Nanobody mutations against KstR2

The target is the HTH-type transcriptional repressor KstR2 from Micrococcaceae.

Target sequence: MAIRGSYAKGIAKRAEILDVALEVFATEGYRGTSLRKVASLCNLSLAGVMHYFESKEDLLVQILRRRDDANTIAGTTEEQEDAFAAALGRGPSEPGLVALYVTMAAAAANPEHPAAAYFQERNAKLMELSVDSYYKDKHQPGAEELDYFRAMARVILAAADGLQLRWLVDPSVDVAGDIKLLTKATRESMSLKLKQWAPASE

Starting nanobody, numbered sequentially rather than by an antibody scheme: EVQLVESGGGLVQPGRSLTLSCAASGFTFGSYGMGWYRQAPGKQRELVAAIDSDYKVYADSVKGRFTISRDNAKNSIYLQMNSLRPEDTALYYCARISRNPSDQDDVWGQGTQVTVSS

Here is the predicted structure of the unmutated complex.
């Protein structure tokens, strides 16, 4: 019934390119031939694929954004945190995307690279999610307490990046399990600190 | 089951603003482009705005006045409509855009009426 205009066809084609790229990169990672394979599977030239993106570097970042968007679920902040943790557990089945993630994380150190904005935005969203999840049904934290919580969350985020790098070298690393262990330890540390900021009542 | 539920429509005076919301369920929301379409009486349904991740497109008639946004954590998209004109009067539909470029598998909500009149 509804007529799909040219705008909708463009959105759909870009989505197809990113979906095909996710599948190709999941096993093969970023190699010189991977983008040509994506183009071939989409029935496009490489130039035709690049029509939808500002650069090759932008396309690589957009693949990671697509992966993040696919891993986001509606729900409580706790459920959203669980979904991101589950995504870490899927790394072994998607080694090429882990390699892409680590490569783009290093590239983000250059503020002119598209990965810089992506990682700034991503890390800010994950930090907000962590704060909102932890404090949802608790007292409002003062500045010192919030600073302490943010530091712990930042360590967890950094560890997740580092563990993925280590997994690429040593596949016996249990990224999701180690992050779960670290998260539990930091939550226990937070509980002890809360007693220092509030009267003992037990 | 895929559901798209629009809200926020109403009667407003020309020049005023209105925000439409669409709550989605029944699919992996972040994996799809989403859009707003509208249909005025006696006219064909037309795309107003679409969003896929951070990539946005707008019909020429609404550029600069309308802003689409999405919140994947809430399975929702929004349409901020500023500087409304009588010609913006229409039934506004939320849509999930098919991932197949040649396909008509787009999914639609029931629509919310926007009327711009003095």
């Amino acid at each position: 019934m509804a007529i799909r205009g040219s705008y909708a066809k463009g959105i759909a084609k870009r989505a197809e390119i990113l979906d095909v790229a996710l599948e190709v990169f999941a096993t093969e990672g970023y190699r010189g031939t991977s983008l040509r394979k994506v183009a071939s599977l989409c029935n496009l030239s490489l130039a035709g694929v690049m029509h939808y993106f500002e650069s090759k570097e932008d396309l690589l970042v957009q693949i990671l954004r697509r992966r993040d968007d696919a891993n986001t679920i509606a729900g409580t902040t706790e459920e959203q945190e669980d979904a991101f943790a589950a995504a870490l557990g899927r790394g072994p089945s998607e080694p090429g995307l882990v390699a892409l993630y680590v490569t783009m994380a290093a590239a983000a150190a250059n503020p002119e690279h598209p990965a810089a904005a992506y990682f700034q935005e991503r890390n800010a969203k994950l930090m907000e999610l962590s704060v909102d999840s932890y404090y949802k049904d608790k007292h409002q934290p003062g500045a010192e307490e919030l600073d302490y919580f943010r530091a712990m969350a930042r360590v967890i985020l950094a560890a997740a990046d580092g563990l993925q790098l280590r997994w690429l070298v040593d596949p016996s690393v249990d990224v999701a399990g180690d992050i779960k262990l670290l998260t539990k330890a930091t939550r226990e540390s937070m509980s002890l600190k809360l007693k220092q900021w509030a009267p003992a009542s037990e | 089951e895929v559901q798209l539920v629009e809200s926020g429509g109403g009667l407003v005076q020309p020049g005023r603003s209105l925000t439409l919301s669409c709550a989605a369920s029944g699919f992996t929301f972040g994996s799809y482009g989403m859009g707003w379409y509208r249909q005025a009486p006696g006219k064909q349904r037309e795309l107003v705005a679409a969003i896929d991740s951070d990539y946005k497109v707008y019909a020429d008639s609404v550029k600069g006045r309308f802003t689409i946004s999405r919140d994947n954590a809430k399975n929702s998209i929004y349409l901020q409509m500023n500087s409304l004109r009588p010609e913006d009067t229409a039934l506004y539909y939320c849509a999930r855009i098919s991932r197949n470029p040649s396909d008509q598998d787009d999914v639609w909500g029931q629509g919310t009426q926007v009327t711009v009149s003095s």

Every structure and every effect on binding here is computed, not measured.

Round 1. Which way does predicted binding move with the CDR2 mutation D52W?

Result: Downward. D52 rests against target I11 and forms a salt bridge with target R66. The variant cannot be placed reliably, perhaps because tryptophan adds bulk and removes the charge.

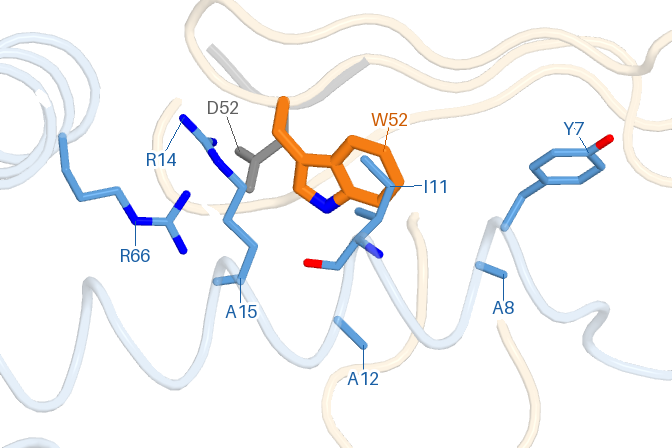
D52W overlaid on the earlier pose near target I11, R14 and R66, with the old side chain gray, the new one orange and target residues blue. Only one of the repeated predictions is pictured each time, with dashes for its possible hydrogen bonds; the text counts only contacts that most of the models share.

Round 2. Is the CDR3 variant P101L expected to bind less or more tightly than the starting design?

Result: Less tightly. P101 lies against target A12 and K13, while leucine's placement is uncertain. Proline's rigid ring may help shape this loop.

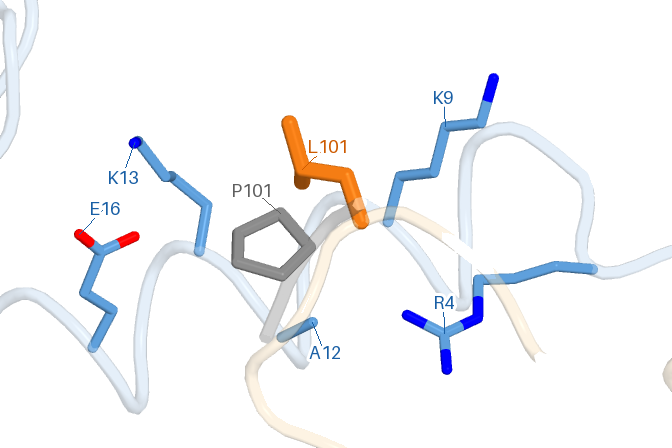
P101L near target A12, K13 and E16.

Round 3. How does S53T, in CDR2, look for binding?

Result: Promising; predicted binding improves, and this becomes the current lead. Serine hydrogen-bonds to target D69. Threonine instead bonds to target R14 and Q62 and packs against R65 and R66. Binder D52 and D54 also gain hydrogen bonds, suggesting that the added methyl group settles the loop against the target's helices.

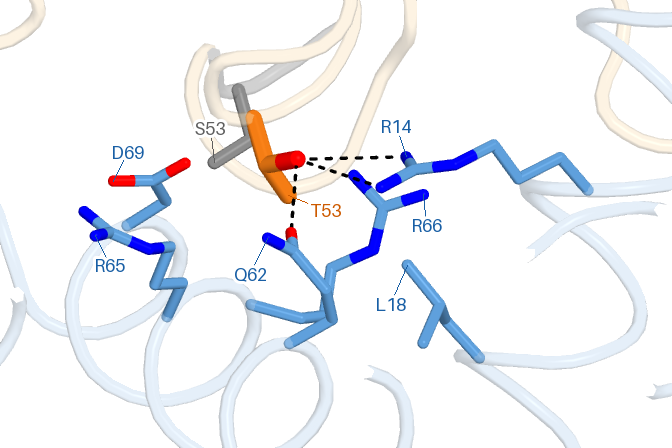
S53T among target R14, Q62, R65, R66 and D69.

Round 4. Before T53M goes on an order sheet, is it predicted to hurt binding?

Result: Yes. Methionine touches target L18, R65 and R66 but lacks the hydroxyl that bonds to R14 and Q62. Binder D52 also loses its backbone bond to target R14. Greasy contact seems a poor substitute for these polar links.

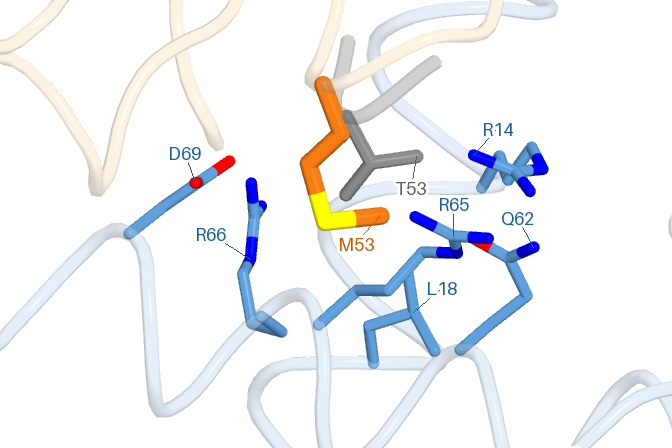
T53M beside target L18, Q62, R65 and R66.

Round 5. Should the CDR1 variant S31P bind better or worse than the current lead?

Result: Worse; predicted binding drops. In the lead, S31 only grazes target D19, R66 and A70. Proline makes a backbone hydrogen bond to R66 and leans on A70, while binder R99 loses its packing against target D19. These mixed changes do not clearly explain the drop.

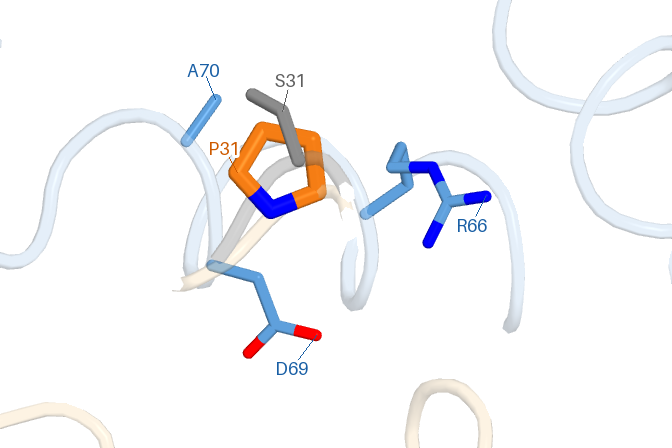
S31P near target R66, D69 and A70.

Round 6. In which direction does G30R, in CDR1, shift modelled binding?

Result: Sharply downward. G30 hardly meets target R66, D69 and A70, and the variant has no dependable pose. The loop may need glycine's small size or backbone freedom.

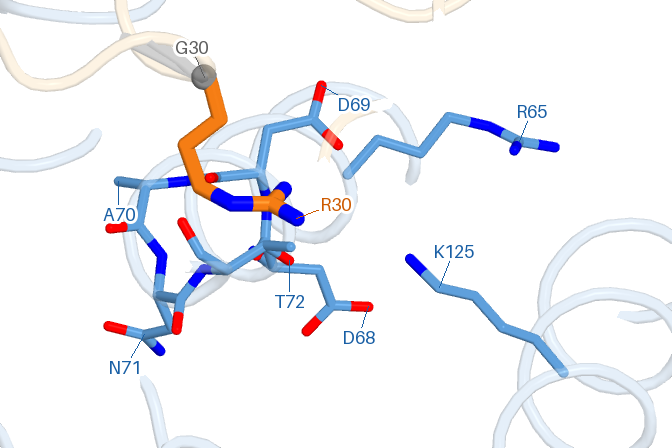
G30R overlaid on the earlier pose near target R65, D69 and A70.

Round 7. Is the CDR1 variant Y32P predicted to hold the target less or more firmly than the current lead?

Result: Far less firmly. Y32 only brushes target R66, so lost contact explains little. The variant's position is unresolved, possibly because proline distorts the loop.

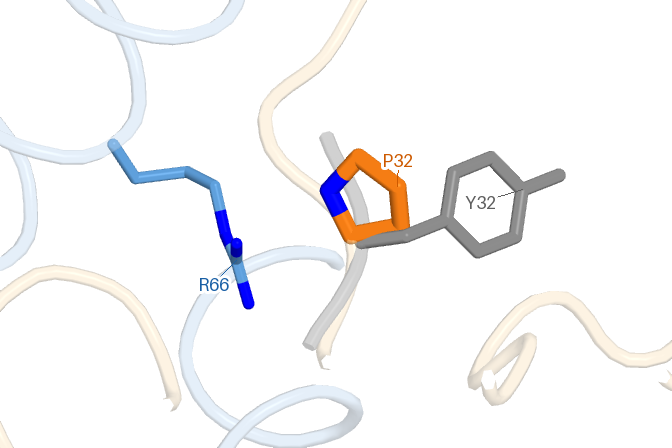
Y32P overlaid on the earlier pose beside target R66.

Round 8. What is the binding outlook for T53K, in CDR2?

Result: Poor; predicted binding deteriorates greatly, with no trustworthy pose. Lysine removes the hydroxyl that bonds to target R14 and Q62 and brings positive charge toward R65 and R66. Like methionine, it may also be too long.

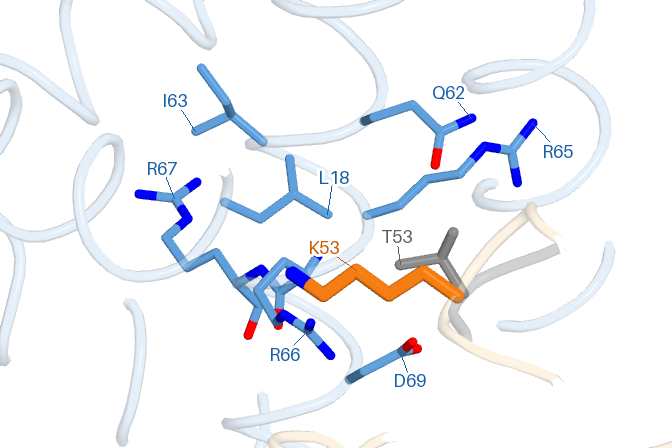
T53K overlaid on the earlier pose near target Q62, R65 and R66.

Round 9. Would G30K, in CDR1, be expected to harm binding?

Result: Yes, severely. Glycine's faint contact with target R66, D69 and A70 gives way to an uncertain pose. Lysine and arginine fare alike, suggesting that long, positive side chains fit badly despite the acidic D69 nearby.

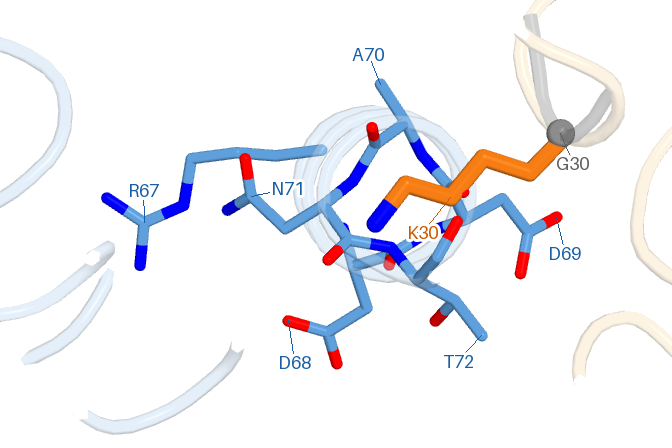
G30K overlaid on the earlier pose near target D68, D69 and A70.

Round 10. With T53 in place, does D52W bind better or worse than the current lead?

Result: Far worse, by prediction. D52 now has salt bridges to target R14 and R66, a backbone hydrogen bond to R14 and contact with I11. Tryptophan again yields no reliable pose, and here it probably has more to disrupt.

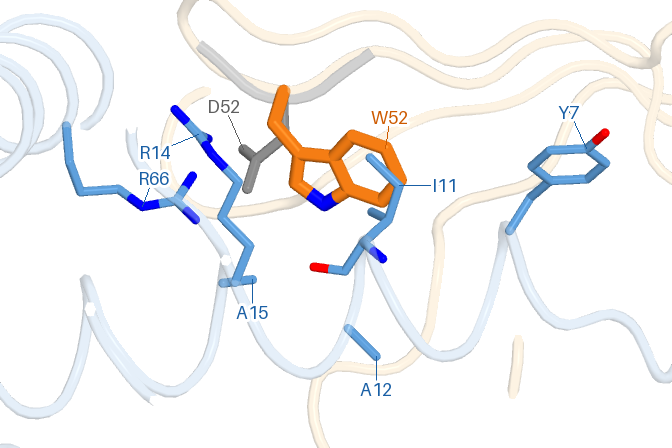
D52W overlaid on the earlier pose among target I11, R14 and R66.

Round 11. Where does R99L, in CDR3, take predicted binding?

Result: Steeply downward. R99 lies against target D19 and forms a salt bridge with it. Leucine cannot pair with that acid, which may be why the complex is poorly defined.

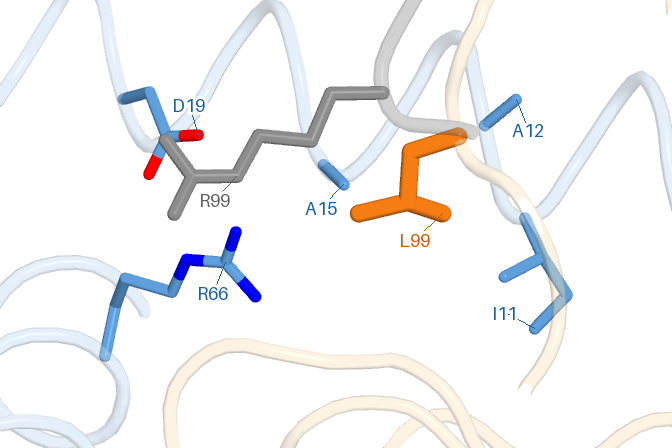
R99L near target A15, D19 and R66.

Round 12. Should the CDR2 variant Y55P bind less or more strongly than the current lead?

Result: Much less strongly, as modelled. Y55 rests on target I11 and R14, whereas the variant finds no convincing placement. Proline removes a broad aromatic surface and restricts the backbone, and either could matter.

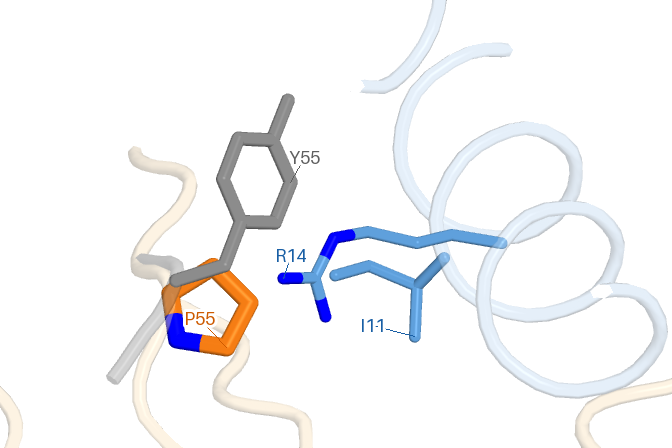
Y55P overlaid on the earlier pose beside target I11 and R14.

Round 13. How does binding look with N100S, in CDR3?

Result: Encouraging; predicted binding improves, and S53T/N100S becomes the current lead. N100 only skims target A12, while S100 makes a backbone hydrogen bond to target R4. The smaller residue may let the loop sit better, even though binder R99 moves back near the like charge of target R66.

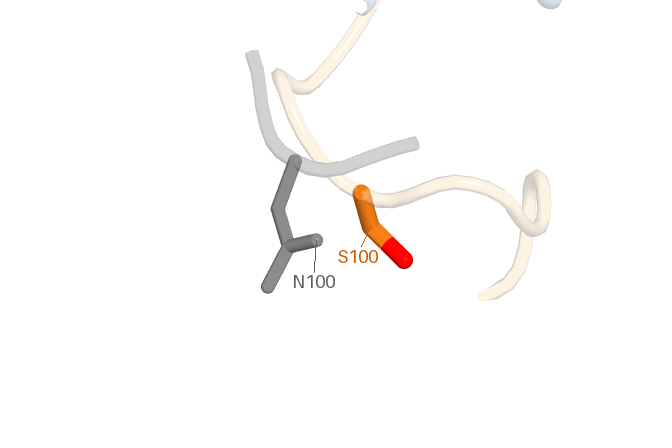
N100S, with no target residue close enough to be drawn.

Round 14. Before ordering G33A, in CDR1, should you expect it to hurt binding?

Result: No, it is predicted to help greatly, and it joins the current lead. Glycine scarcely reaches target I11, but alanine packs against it. The methyl group probably fills a small hydrophobic gap, outweighing binder V57's lost contacts with target Y7 and I11.

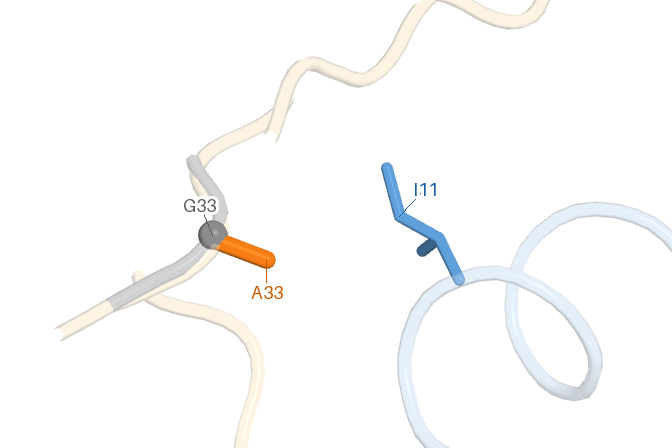
G33A beside target I11.

Round 15. Is the CDR2 variant D54K a better or worse binder than the current lead?

Result: Much worse, in the prediction. D54 hydrogen-bonds to target Q62 and nestles against target R65 in a salt bridge. The variant's pose is in doubt, plausibly because reversing the charge turns attraction into repulsion.

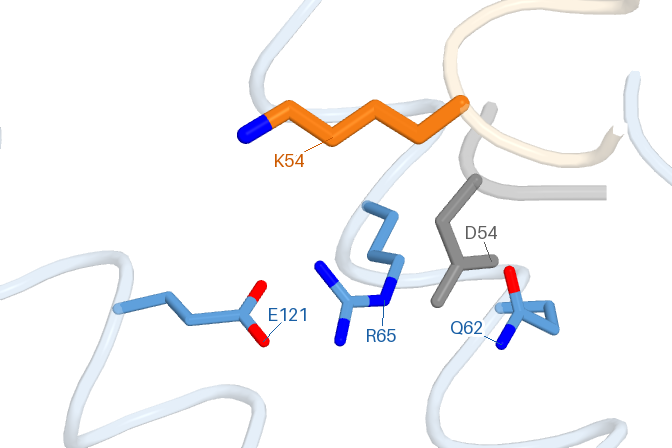
D54K near target Q62, R65 and E121.

Round 16. Which way does computed binding go with R99A, in CDR3?

Result: Far downward. R99 contacts target A15 and E16 and keeps its salt bridge to D19, while alanine gives no credible pose. Since leucine also fares badly, the charge and its reach probably matter more than bulk alone.

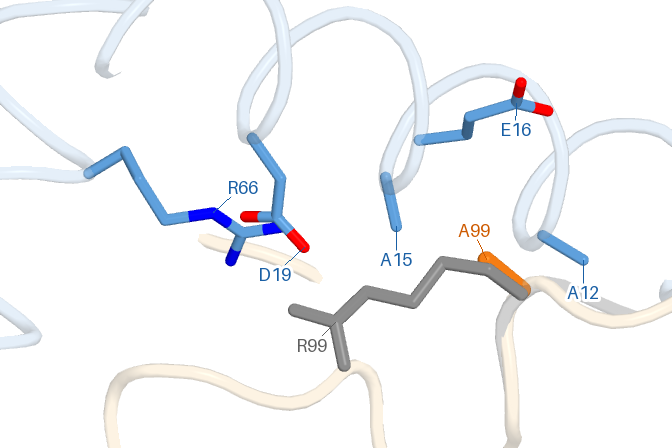
R99A overlaid on the earlier pose near target A15, E16 and D19.

The best design overall is G33A/S53T/N100S, which has a confidently modelled interface and is predicted to bind far better than the start.

Final sequence: EVQLVESGGGLVQPGRSLTLSCAASGFTFGSYAMGWYRQAPGKQRELVAAIDTDYKVYADSVKGRFTISRDNAKNSIYLQMNSLRPEDTALYYCARISRSPSDQDDVWGQGTQVTVSS

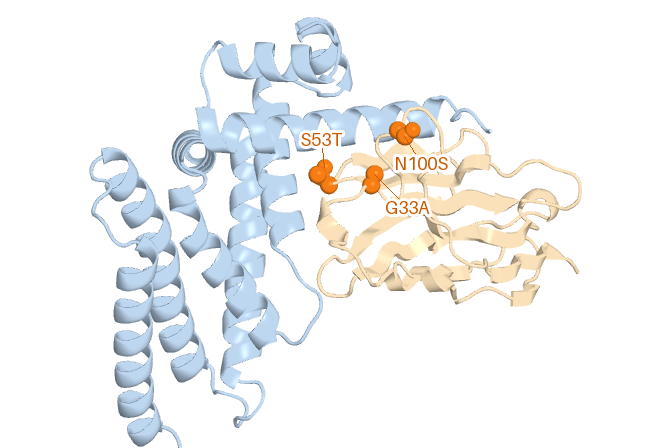
The whole final complex, with the target pale blue, the binder pale orange and the G33A/S53T/N100S side chains as orange spheres.

The predictions favor a binder that meets target R14, Q62, R65 and R66 with acidic residues at 52 and 54, flanking a compact hydroxyl-bearing side chain at 53, where threonine is the best of those tried. They favor nonpolar packing around target I11, from alanine at binder position 33 together with A50, Y55 and I97. In CDR3, they favor arginine at 99 to pair with target D19, serine at 100, where a backbone hydrogen bond reaches target R4, and proline at 101.

The changes they disfavor are bulky or long side chains at 52 and 53, positive charge at 30, 53 or 54, nonpolar replacements at 99, leucine at 101, and new prolines at 31, 32 or 55.